Shaping a minibinder around an aspartate among leucines

An aspartate sits among exposed leucines on one helix of the target, a negative charge in an otherwise oily patch. The protein is antibiotic biosynthesis monooxygenase from Gammaproteobacteria, and the design facing it is an 82-residue minibinder. Nothing here is measured: every structure and every effect on binding comes from computation.

Target: MFIVTVVFEIKPEKLQNFMTEMLLQADNSLLLEPDCHQFDVCQETDEPNRVFLYEVYSNEPAFQVHLASEHFATFSAHTHEWINEKTVNTWLRS

Starting design: QSNKEKIEQLKILAAILNAPRKKLRAEYKALRKAMEEAKDSGDEEEYEKLKEKAAKVRAELKEVQAEMREVANELEEAQEQQ

This is the structural model for those sequences.
Amino acid sequence: MFIVTVVFEIKPEKLQNFMTEMLLQADNSLLLEPDCHQFDVCQETDEPNRVFLYEVYSNEPAFQVHLASEHFATFSAHTHEWINEKTVNTWLRS
Amino acid sequence: QSNKEKIEQLKILAAILNAPRKKLRAEYKALRKAMEEAKDSGDEEEYEKLKEKAAKVRAELKEVQAEMREVANELEEAQEQQ
């Protein structure tokens, strides 16, 4: 399994808007990507404007399919200006 | 209704909609797993039954998603008026 973790730092005044779009995107990944097996959306307990994603794909090419998807492009266009920072890490699950 | 009250009500509505979203999402994931198991065992009848149920759950989830997007748009508009 190919694991992707993402940490966003979101503008506080746009946090609710971002969370709605992020949850819809997480659903779309499961509904539209057969090789996306998990997509969790979390908030840091003391810093709710810090959002953590835990994503599970069959392999790295499956993650590239996700990145190329129309629903990801739509998500990016809707949320682009609300994001102060985004950090992406990739992992192999043993 | 004041703009601040409208914003608060829209946040509550989003939380209410999130419950059926989570339920339908979890149901869809369980159906995907069950479909894989039916396919691996060669149970074609069970597979097709599960596939039809998954399509129905997917349609229900899309309806909830549409409601959540409407709420999100209204919330954004109300926040821009502050």
């Amino acid at each position: 399994m190919f694991i992707v973790t993402v940490v966003f730092e979101i503008k506080p005044e746009k946090l609710q808007n971002f969370m709605t779009e992020m949850l819809l995107q997480a659903d779309n990944s499961l509904l539209l990507e057969p090789d996306c097996h998990q997509f969790d959306v979390c908030q840091e307990t003391d810093e709710p404007n810090r959002v953590f994603l835990y994503e599970v794909y069959s392999n790295e090419p499956a993650f590239q399919v996700h990145l190329a998807s129309e629903h990801f492009a739509t998500f990016s266009a809707h949320t682009h200006e609300w994001i102060n920072e985004k950090t992406v890490n990739t992992w192999l699950r043993s | 209704q004041s703009n601040k009250e409208k914003i608060e009500q829209l946040k509550i509505l989003a939380a209410i909609l999130n419950a059926p979203r989570k339920k339908l999402r979890a149901e869809y994931k369980a159906l995907r797993k069950a479909m894989e198991e039916a396919k691996d065992s060669g149970d074609e009848e069970e597979y097709e039954k599960l596939k039809e149920k998954a399509a129905k759950v997917r349609a229900e989830l899309k309806e909830v998603q549409a409601e959540m997007r409407e709420v999100a748009n209204e919330l954004e508009e109300a926040q821009e008026q502050q």

The aspartate is the target's Asp27, and its neighbors include Leu24, Leu30 and Leu31. Two binder helices meet this patch. The starting design is the first running best, and each new design changes the running best of the moment.

The binder bearing Arg25→His, Gln65→Leu, Arg69→Asn and Ala72→Tyr is predicted to stick to the target far worse than the running best. It has no reliable docked position. Removing the salt bridges from Arg25 to the target's Asp27 and from Arg69 to its Glu21 is a plausible cause, but no single change can be blamed.

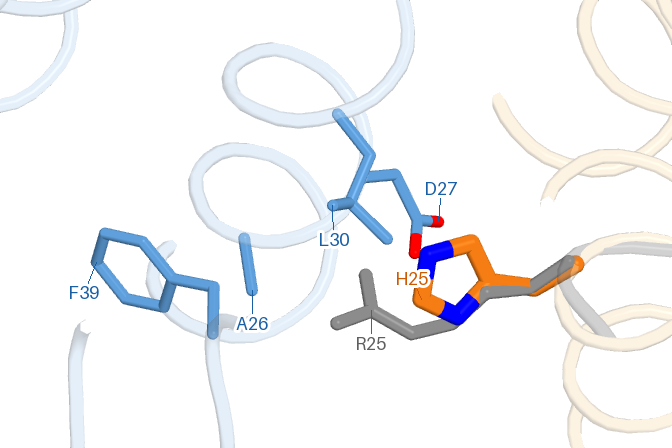
Arg25→His laid onto the earlier pose near Ala26, Asp27, Leu30 and Phe39, with the old side chain gray, the new one orange and target residues blue. Dashes in these pictures mark polar contacts in a single prediction; the text goes by what most predictions agree on, which may be fewer bonds.

Judged against the running best, Lys11→Asn, Arg32→Met, Gln65→Lys and Gln79→Asp together confer about the same predicted binding. The binder shifts. Met32 gives up arginine's hydrogen bonds to the target backbone and leans on the target's Leu31, while the bonds from positions 65 and 79 also disappear. New contacts from the binder's Arg25 and Lys29 may compensate.

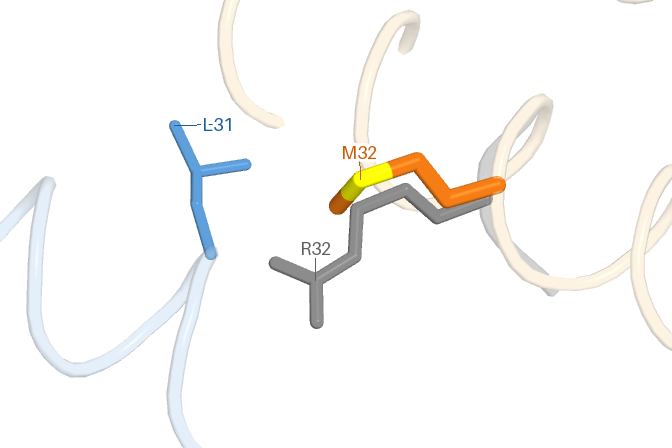
Arg32→Met beside the target's Leu31, with the old binder laid onto the new pose.

Within the binder, the Tyr28→Phe, Arg58→Glu, Met68→Arg and Glu76→Thr changes sharply decrease predicted affinity. No dependable pose emerges. Tyr28 and Arg58 had rested on the target's Leu31, and Met68 on its Leu24. Reversing one charge and pressing another against a leucine could both be costly.

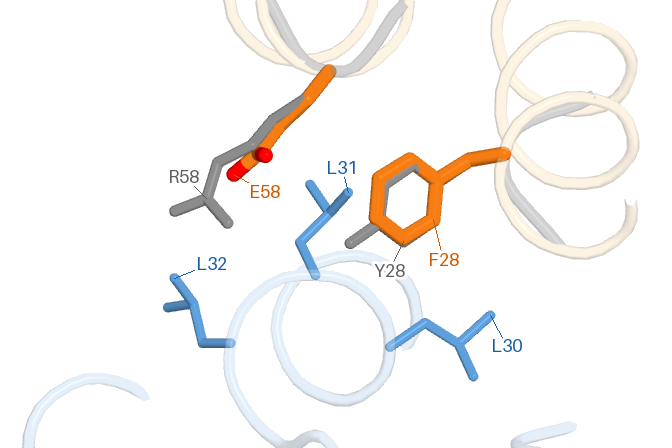
Tyr28→Phe and Arg58→Glu laid onto the earlier pose near the target's Leu30, Leu31 and Leu32.

The binder bearing Arg58→Leu is expected to hold the target far less well than the running best. Leucine still touches the target's Leu31, but the binder's Arg25 loses Ala26, and its Gln65 switches a hydrogen bond from Asn28 to Asp27. Position 58 apparently needs more than an oily surface.

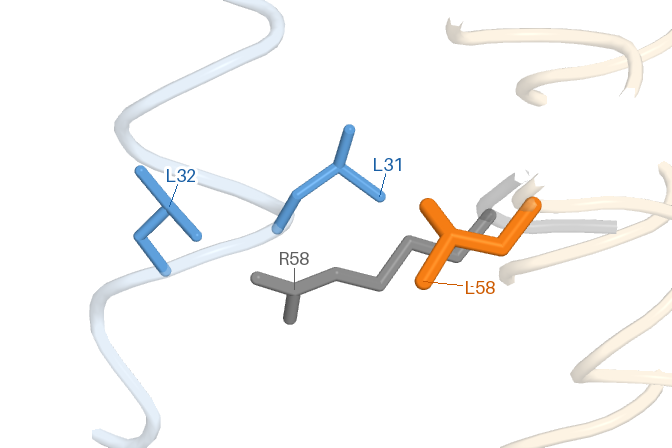
Arg58→Leu beside the target's Leu31 and Leu32.

Compared with the running best, Gln79→Arg confers greatly diminished predicted binding. The hydrogen bond at this position moves from the target's Asn17 to Gln16, while the binder's Lys11 loses Gln16 and its Arg25 loses Ala26. The longer, charged side chain may unsettle the fit, though these contacts do not fully explain so large a drop.

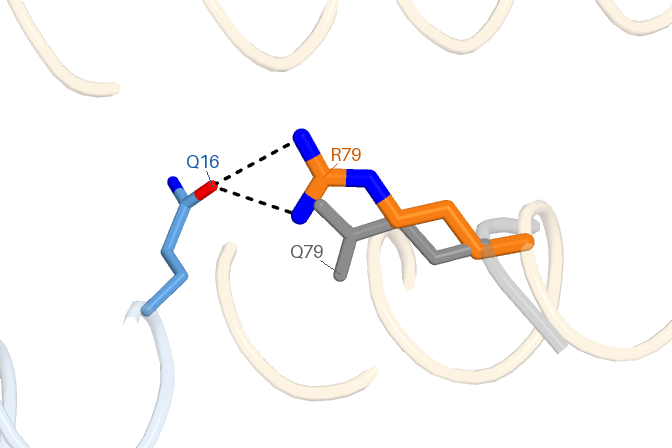
Gln79→Arg beside the target's Gln16, with the old binder laid onto the new pose.

The Arg58→Lys change increases the binder's predicted affinity. Lysine keeps the contact with the target's Leu31 and adds a hydrogen bond to its backbone. Carbonyls near the end of a helix often lack partners, and lysine seems to place a positive donor there better than arginine, something leucine cannot do at all. This design becomes the running best.

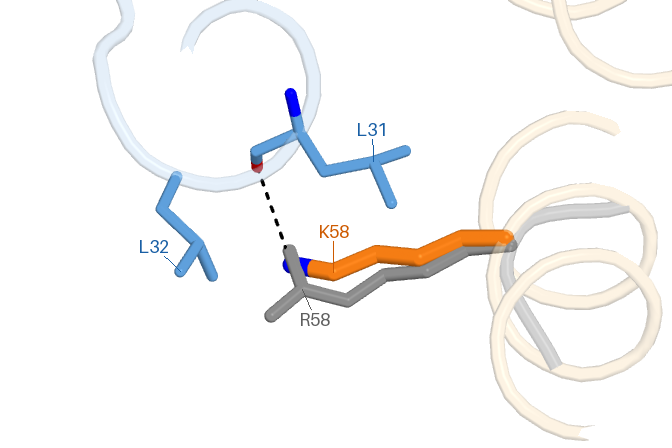
Arg58→Lys beside the target's Leu31 and Leu32.

The binder bearing Arg32→Ser is modelled as sticking worse than the running best. Arginine had reached the backbone of the target's Leu30, Pro34 and Cys36, whereas serine makes no lasting contact. Length probably matters here, since methionine at least found another surface to touch.

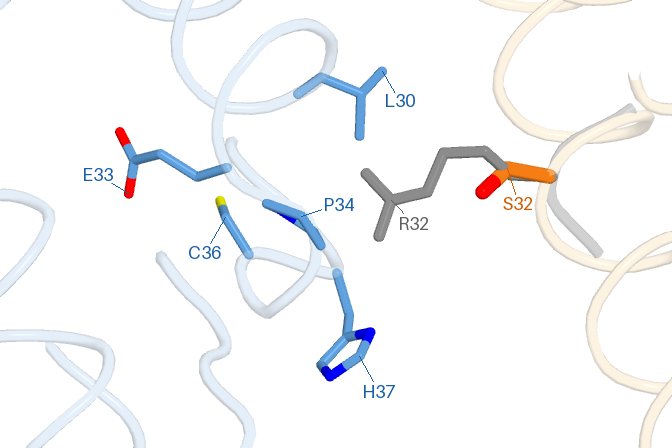
Arg32→Ser near the target's Leu30, Glu33, Pro34, Cys36 and His37.

Judged against the running best, Lys11→Gln, Arg32→Lys, Lys33→Arg and Glu76→Leu confer improved predicted binding. Gln11 turns a glancing contact with the target's Gln16 into a hydrogen bond. Lys32 bonds to the backbone of the target's Leu30, Glu33 and Cys36, Leu76 settles against its Trp82, and Arg33 stays clear of the interface. The credit cannot be divided, and all four carry forward.

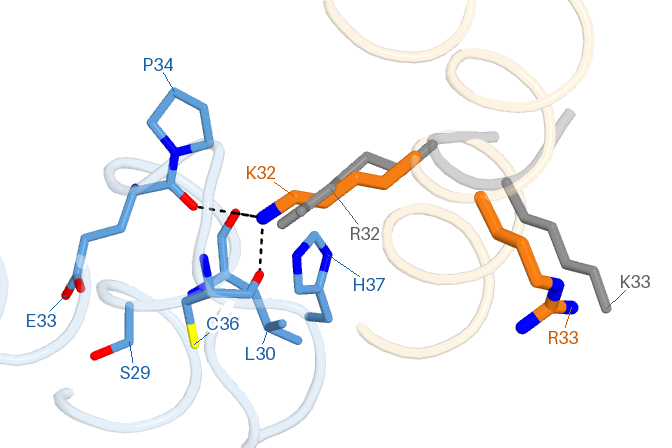
Arg32→Lys and Lys33→Arg near the target's Leu30, Glu33, Pro34 and Cys36.

Within the binder, the Gln11→Arg, Lys29→Tyr, Gln65→Glu and Leu75→Ala changes greatly reduce predicted affinity. Tyr29 gains a bond to the backbone of the target's His37, but Arg11 loses the bond to Gln16 and Ala75 no longer reaches that residue. Glu65 also brings a negative charge close to the target's Asp27, a likely source of repulsion.

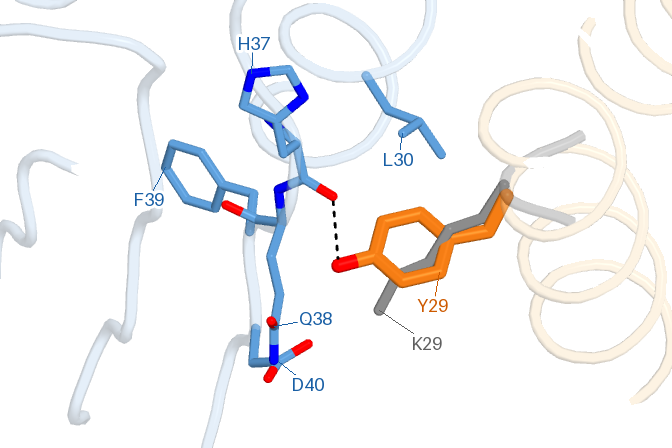
Lys29→Tyr near the target's Leu30, His37, Gln38 and Asp40.

The binder bearing Arg21→Lys is predicted to stick far worse than the running best. The salt bridge to the target's Asp27 survives, but contact with its Leu23 is lost, and the binder's Lys32, Leu61 and Leu75 each lose a contact too. Charge alone seems insufficient: arginine's broad, flat tip may help seat the whole binder.

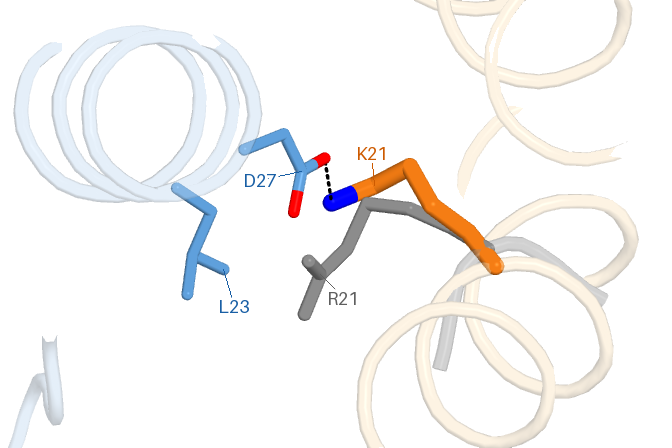
Arg21→Lys beside the target's Leu23 and Asp27.

Set against the running best, Arg25→Pro, Lys58→Glu and Lys62→Arg confer much weaker predicted binding. Pro25 touches the target's Asp27 but loses the salt bridge and the backbone bonds to Ala26 and Phe39, and proline tends to disrupt helices. Glu58 lets go of the target's Leu31, while position 62 has no firm contact before or after. Either of the first two changes could account for the drop.

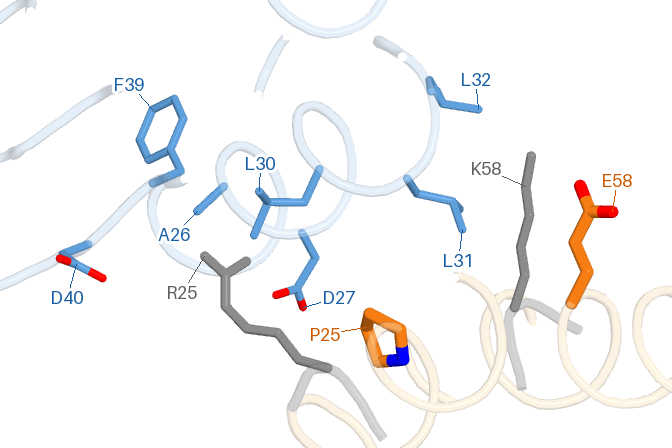
Arg25→Pro and Lys58→Glu near the target's Ala26, Asp27, Leu30, Leu31 and Phe39.

The Leu75→Val change leaves the binder's predicted affinity about the same. Leucine lay against the target's Gln16, and the shorter valine only grazes Asn17. That outer contact seems to contribute little, and Leu75 stays.

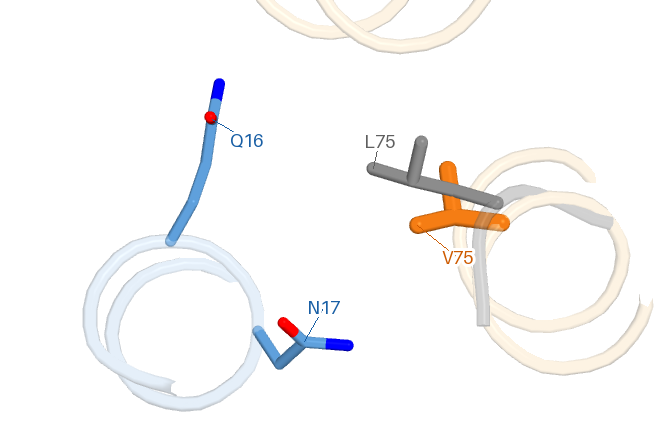
Leu75→Val near the target's Gln16 and Asn17.

The binder bearing Gln65→Met is expected to stick better than the running best. Glutamine had touched the target's Leu24 and hydrogen-bonded to Asp27 and Asn28. Methionine lies across all of these and reaches Leu31 too. A flexible, nonpolar chain appears to suit the space between the leucines, even though the binder's Lys32 loses some contacts. Met65 is carried forward.

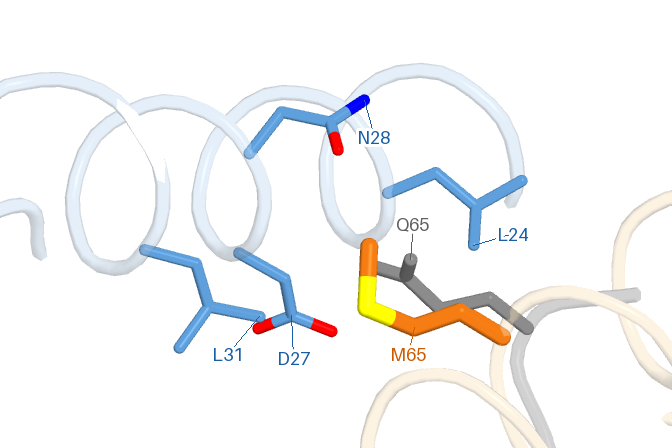
Gln65→Met among the target's Leu24, Asp27, Asn28 and Leu31.

Judged against the running best, Leu76→Glu confers little change in predicted binding. Glutamate keeps the contact with the target's Trp82 and bonds to His78, which the binder's Arg69 releases. It also sits near the like charge of the target's Glu21, so gains and costs may cancel. Leu76 stays.

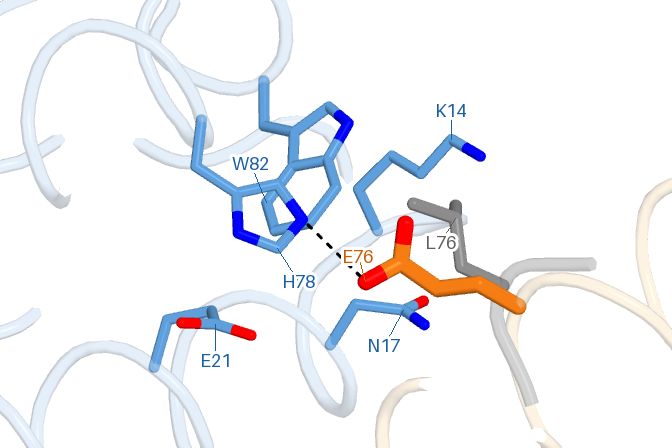
Leu76→Glu near the target's Glu21, His78 and Trp82.

Within the binder, the Arg21→Lys, Tyr28→Phe, Lys58→His and Arg69→Leu changes steeply lower predicted affinity. The binder moves, and Lys21 loses the target's Asp27 altogether. His58 trades the backbone bond at the target's Leu31 for a bond to Asn28, and Leu69 gives up the salt bridge to Glu21. Phe28 touches more of the target, but Arg21→Lys was already very costly alone and may be enough to explain this.

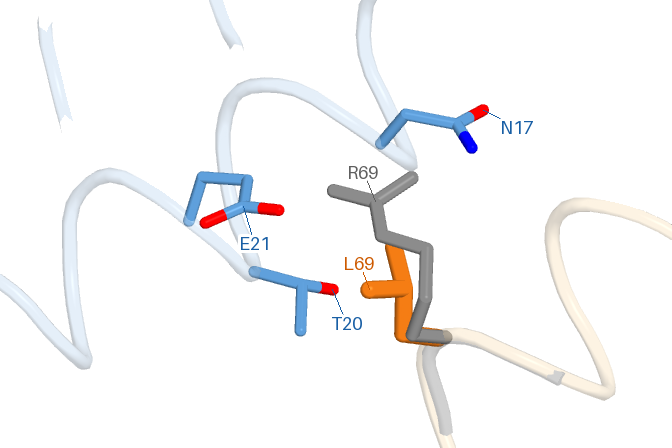
Arg69→Leu near the target's Asn17, Thr20 and Glu21, with the old binder laid onto the new pose.

The binder bearing Ala14→Leu, Tyr28→Phe and Leu76→Glu is predicted to hold the target better than the running best. Phe28 covers the target's Leu30 as well as Leu31, Leu14 just brushes its Thr20, and the binder's Lys32 regains backbone bonds. Glu76 again meets the target's His78 and Trp82. Since that change was neutral alone, the gain probably involves Phe28, Leu14 or the combination. All three carry forward.

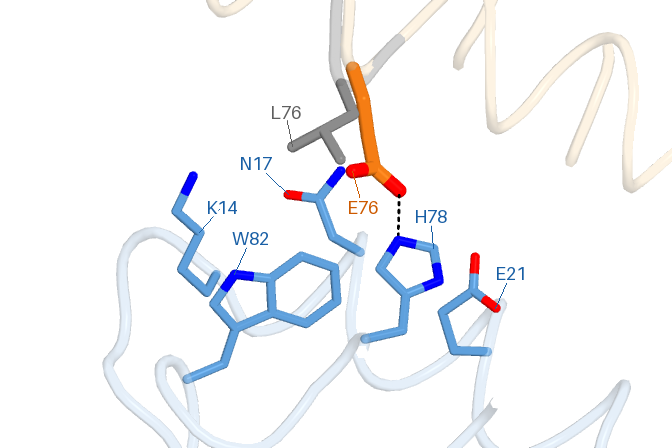
Leu76→Glu beside the target's Asn17, Glu21, His78 and Trp82.

Relative to the running best, Arg69→Gln confers about the same predicted binding. The salt bridge to the target's Glu21 becomes a hydrogen bond, and glutamine also touches Leu24. A full charge seems dispensable here, though Arg69 stays.

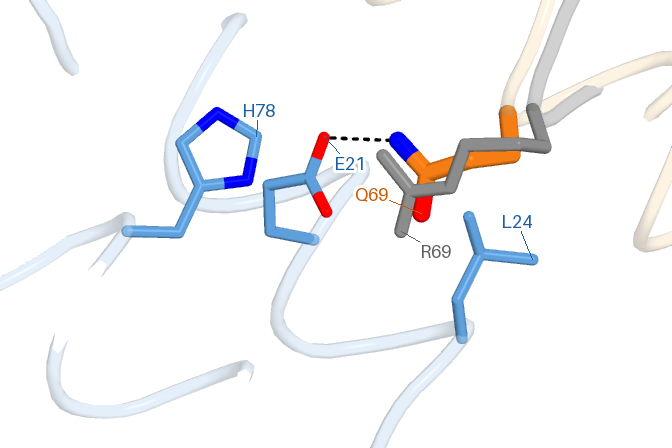
Arg69→Gln near the target's Glu21, Leu24 and His78.

The Arg69→Lys change does not appreciably alter the binder's predicted affinity. Lysine keeps the salt bridge to the target's Glu21, touches Leu24 and bonds to His78. The extra contacts bring no clear benefit, which suggests a tolerant position, and the running best is unchanged.

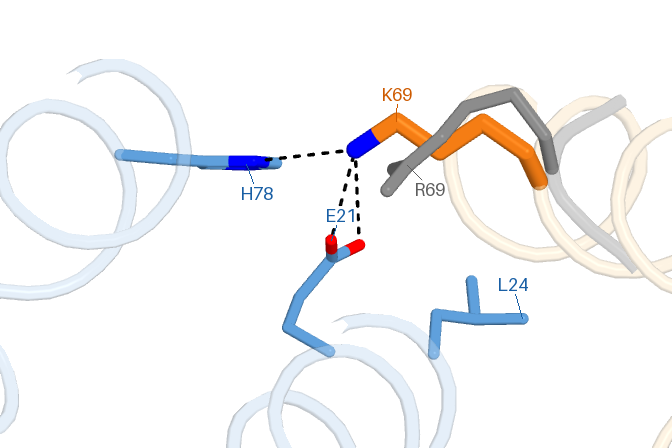
Arg69→Lys near the target's Glu21, Leu24 and His78.

The binder bearing Phe28→Tyr, Leu61→Lys, Lys62→Glu and Glu76→Met is modelled as sticking worse than the running best. Tyr28 touches the same target leucines, Glu62 remains marginal, and Met76 exchanges the bond to the target's His78 for contact with Asn17. Lys61 adds a salt bridge to the target's Asp27. Holding its charge beside Leu31 may cost more than the bridge returns, but the changes are not separated.

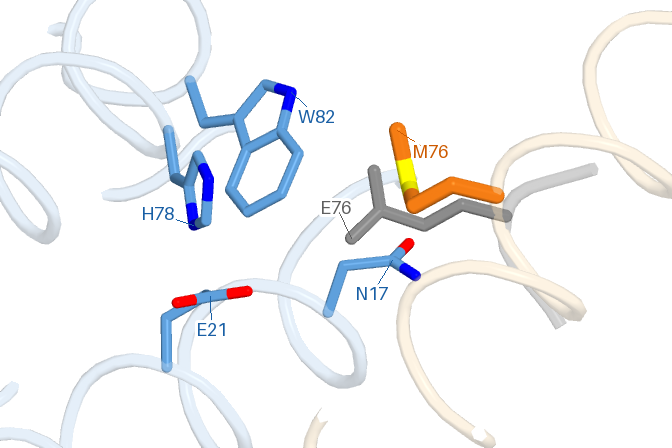
Glu76→Met near the target's Asn17, Glu21, His78 and Trp82.

The best design overall is the one made with Ala14→Leu, Tyr28→Phe and Leu76→Glu. It also carries Gln11, Lys32, Arg33, Lys58 and Met65, and position 76 is back to its original glutamate. Its predicted binding is far better than that of the starting design, and its modelled interface is a confident one.

Final design: QSNKEKIEQLQILLAILNAPRKKLRAEFKALKRAMEEAKDSGDEEEYEKLKEKAAKVKAELKEVMAEMREVANELEEAQEQQ

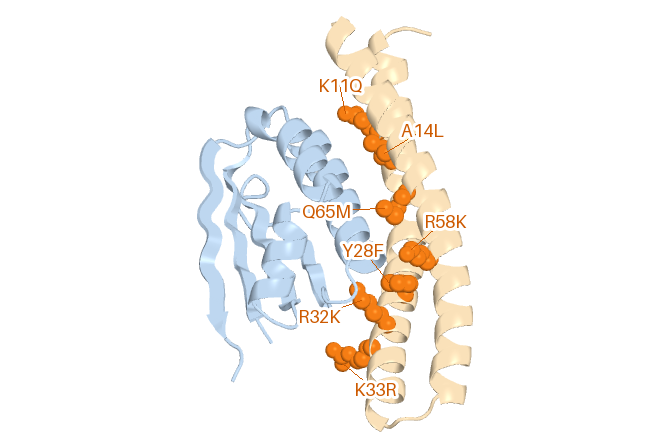
The final complex, with the target pale blue, the binder pale orange and side chains that differ from the start as orange spheres.

The predictions favor a binder that meets the target's Asp27 with arginines at positions 21 and 25. The evidence is direct for Arg21, while Arg25 was only replaced alongside other changes. Around that pairing, they favor nonpolar cover for the target's Leu24, Leu30 and Leu31, supplied by the binder's Phe28, Leu61, Met68 and, most clearly, Met65. Where the target's helix ends and turns into a loop, they favor long donors that reach the backbone: lysine at binder position 58, and lysine or arginine at 32.

Toward the edge, the binder's Gln11 and Gln79 pair with the target's Gln16 and Asn17, and positions 69, 75 and 76 accept some variety. The single changes to avoid are lysine at 21, serine at 32, leucine at 58 and arginine at 79. Results from combined changes also argue, less firmly, against proline at 25 and against acidic side chains at 58 or beside the target's Asp27.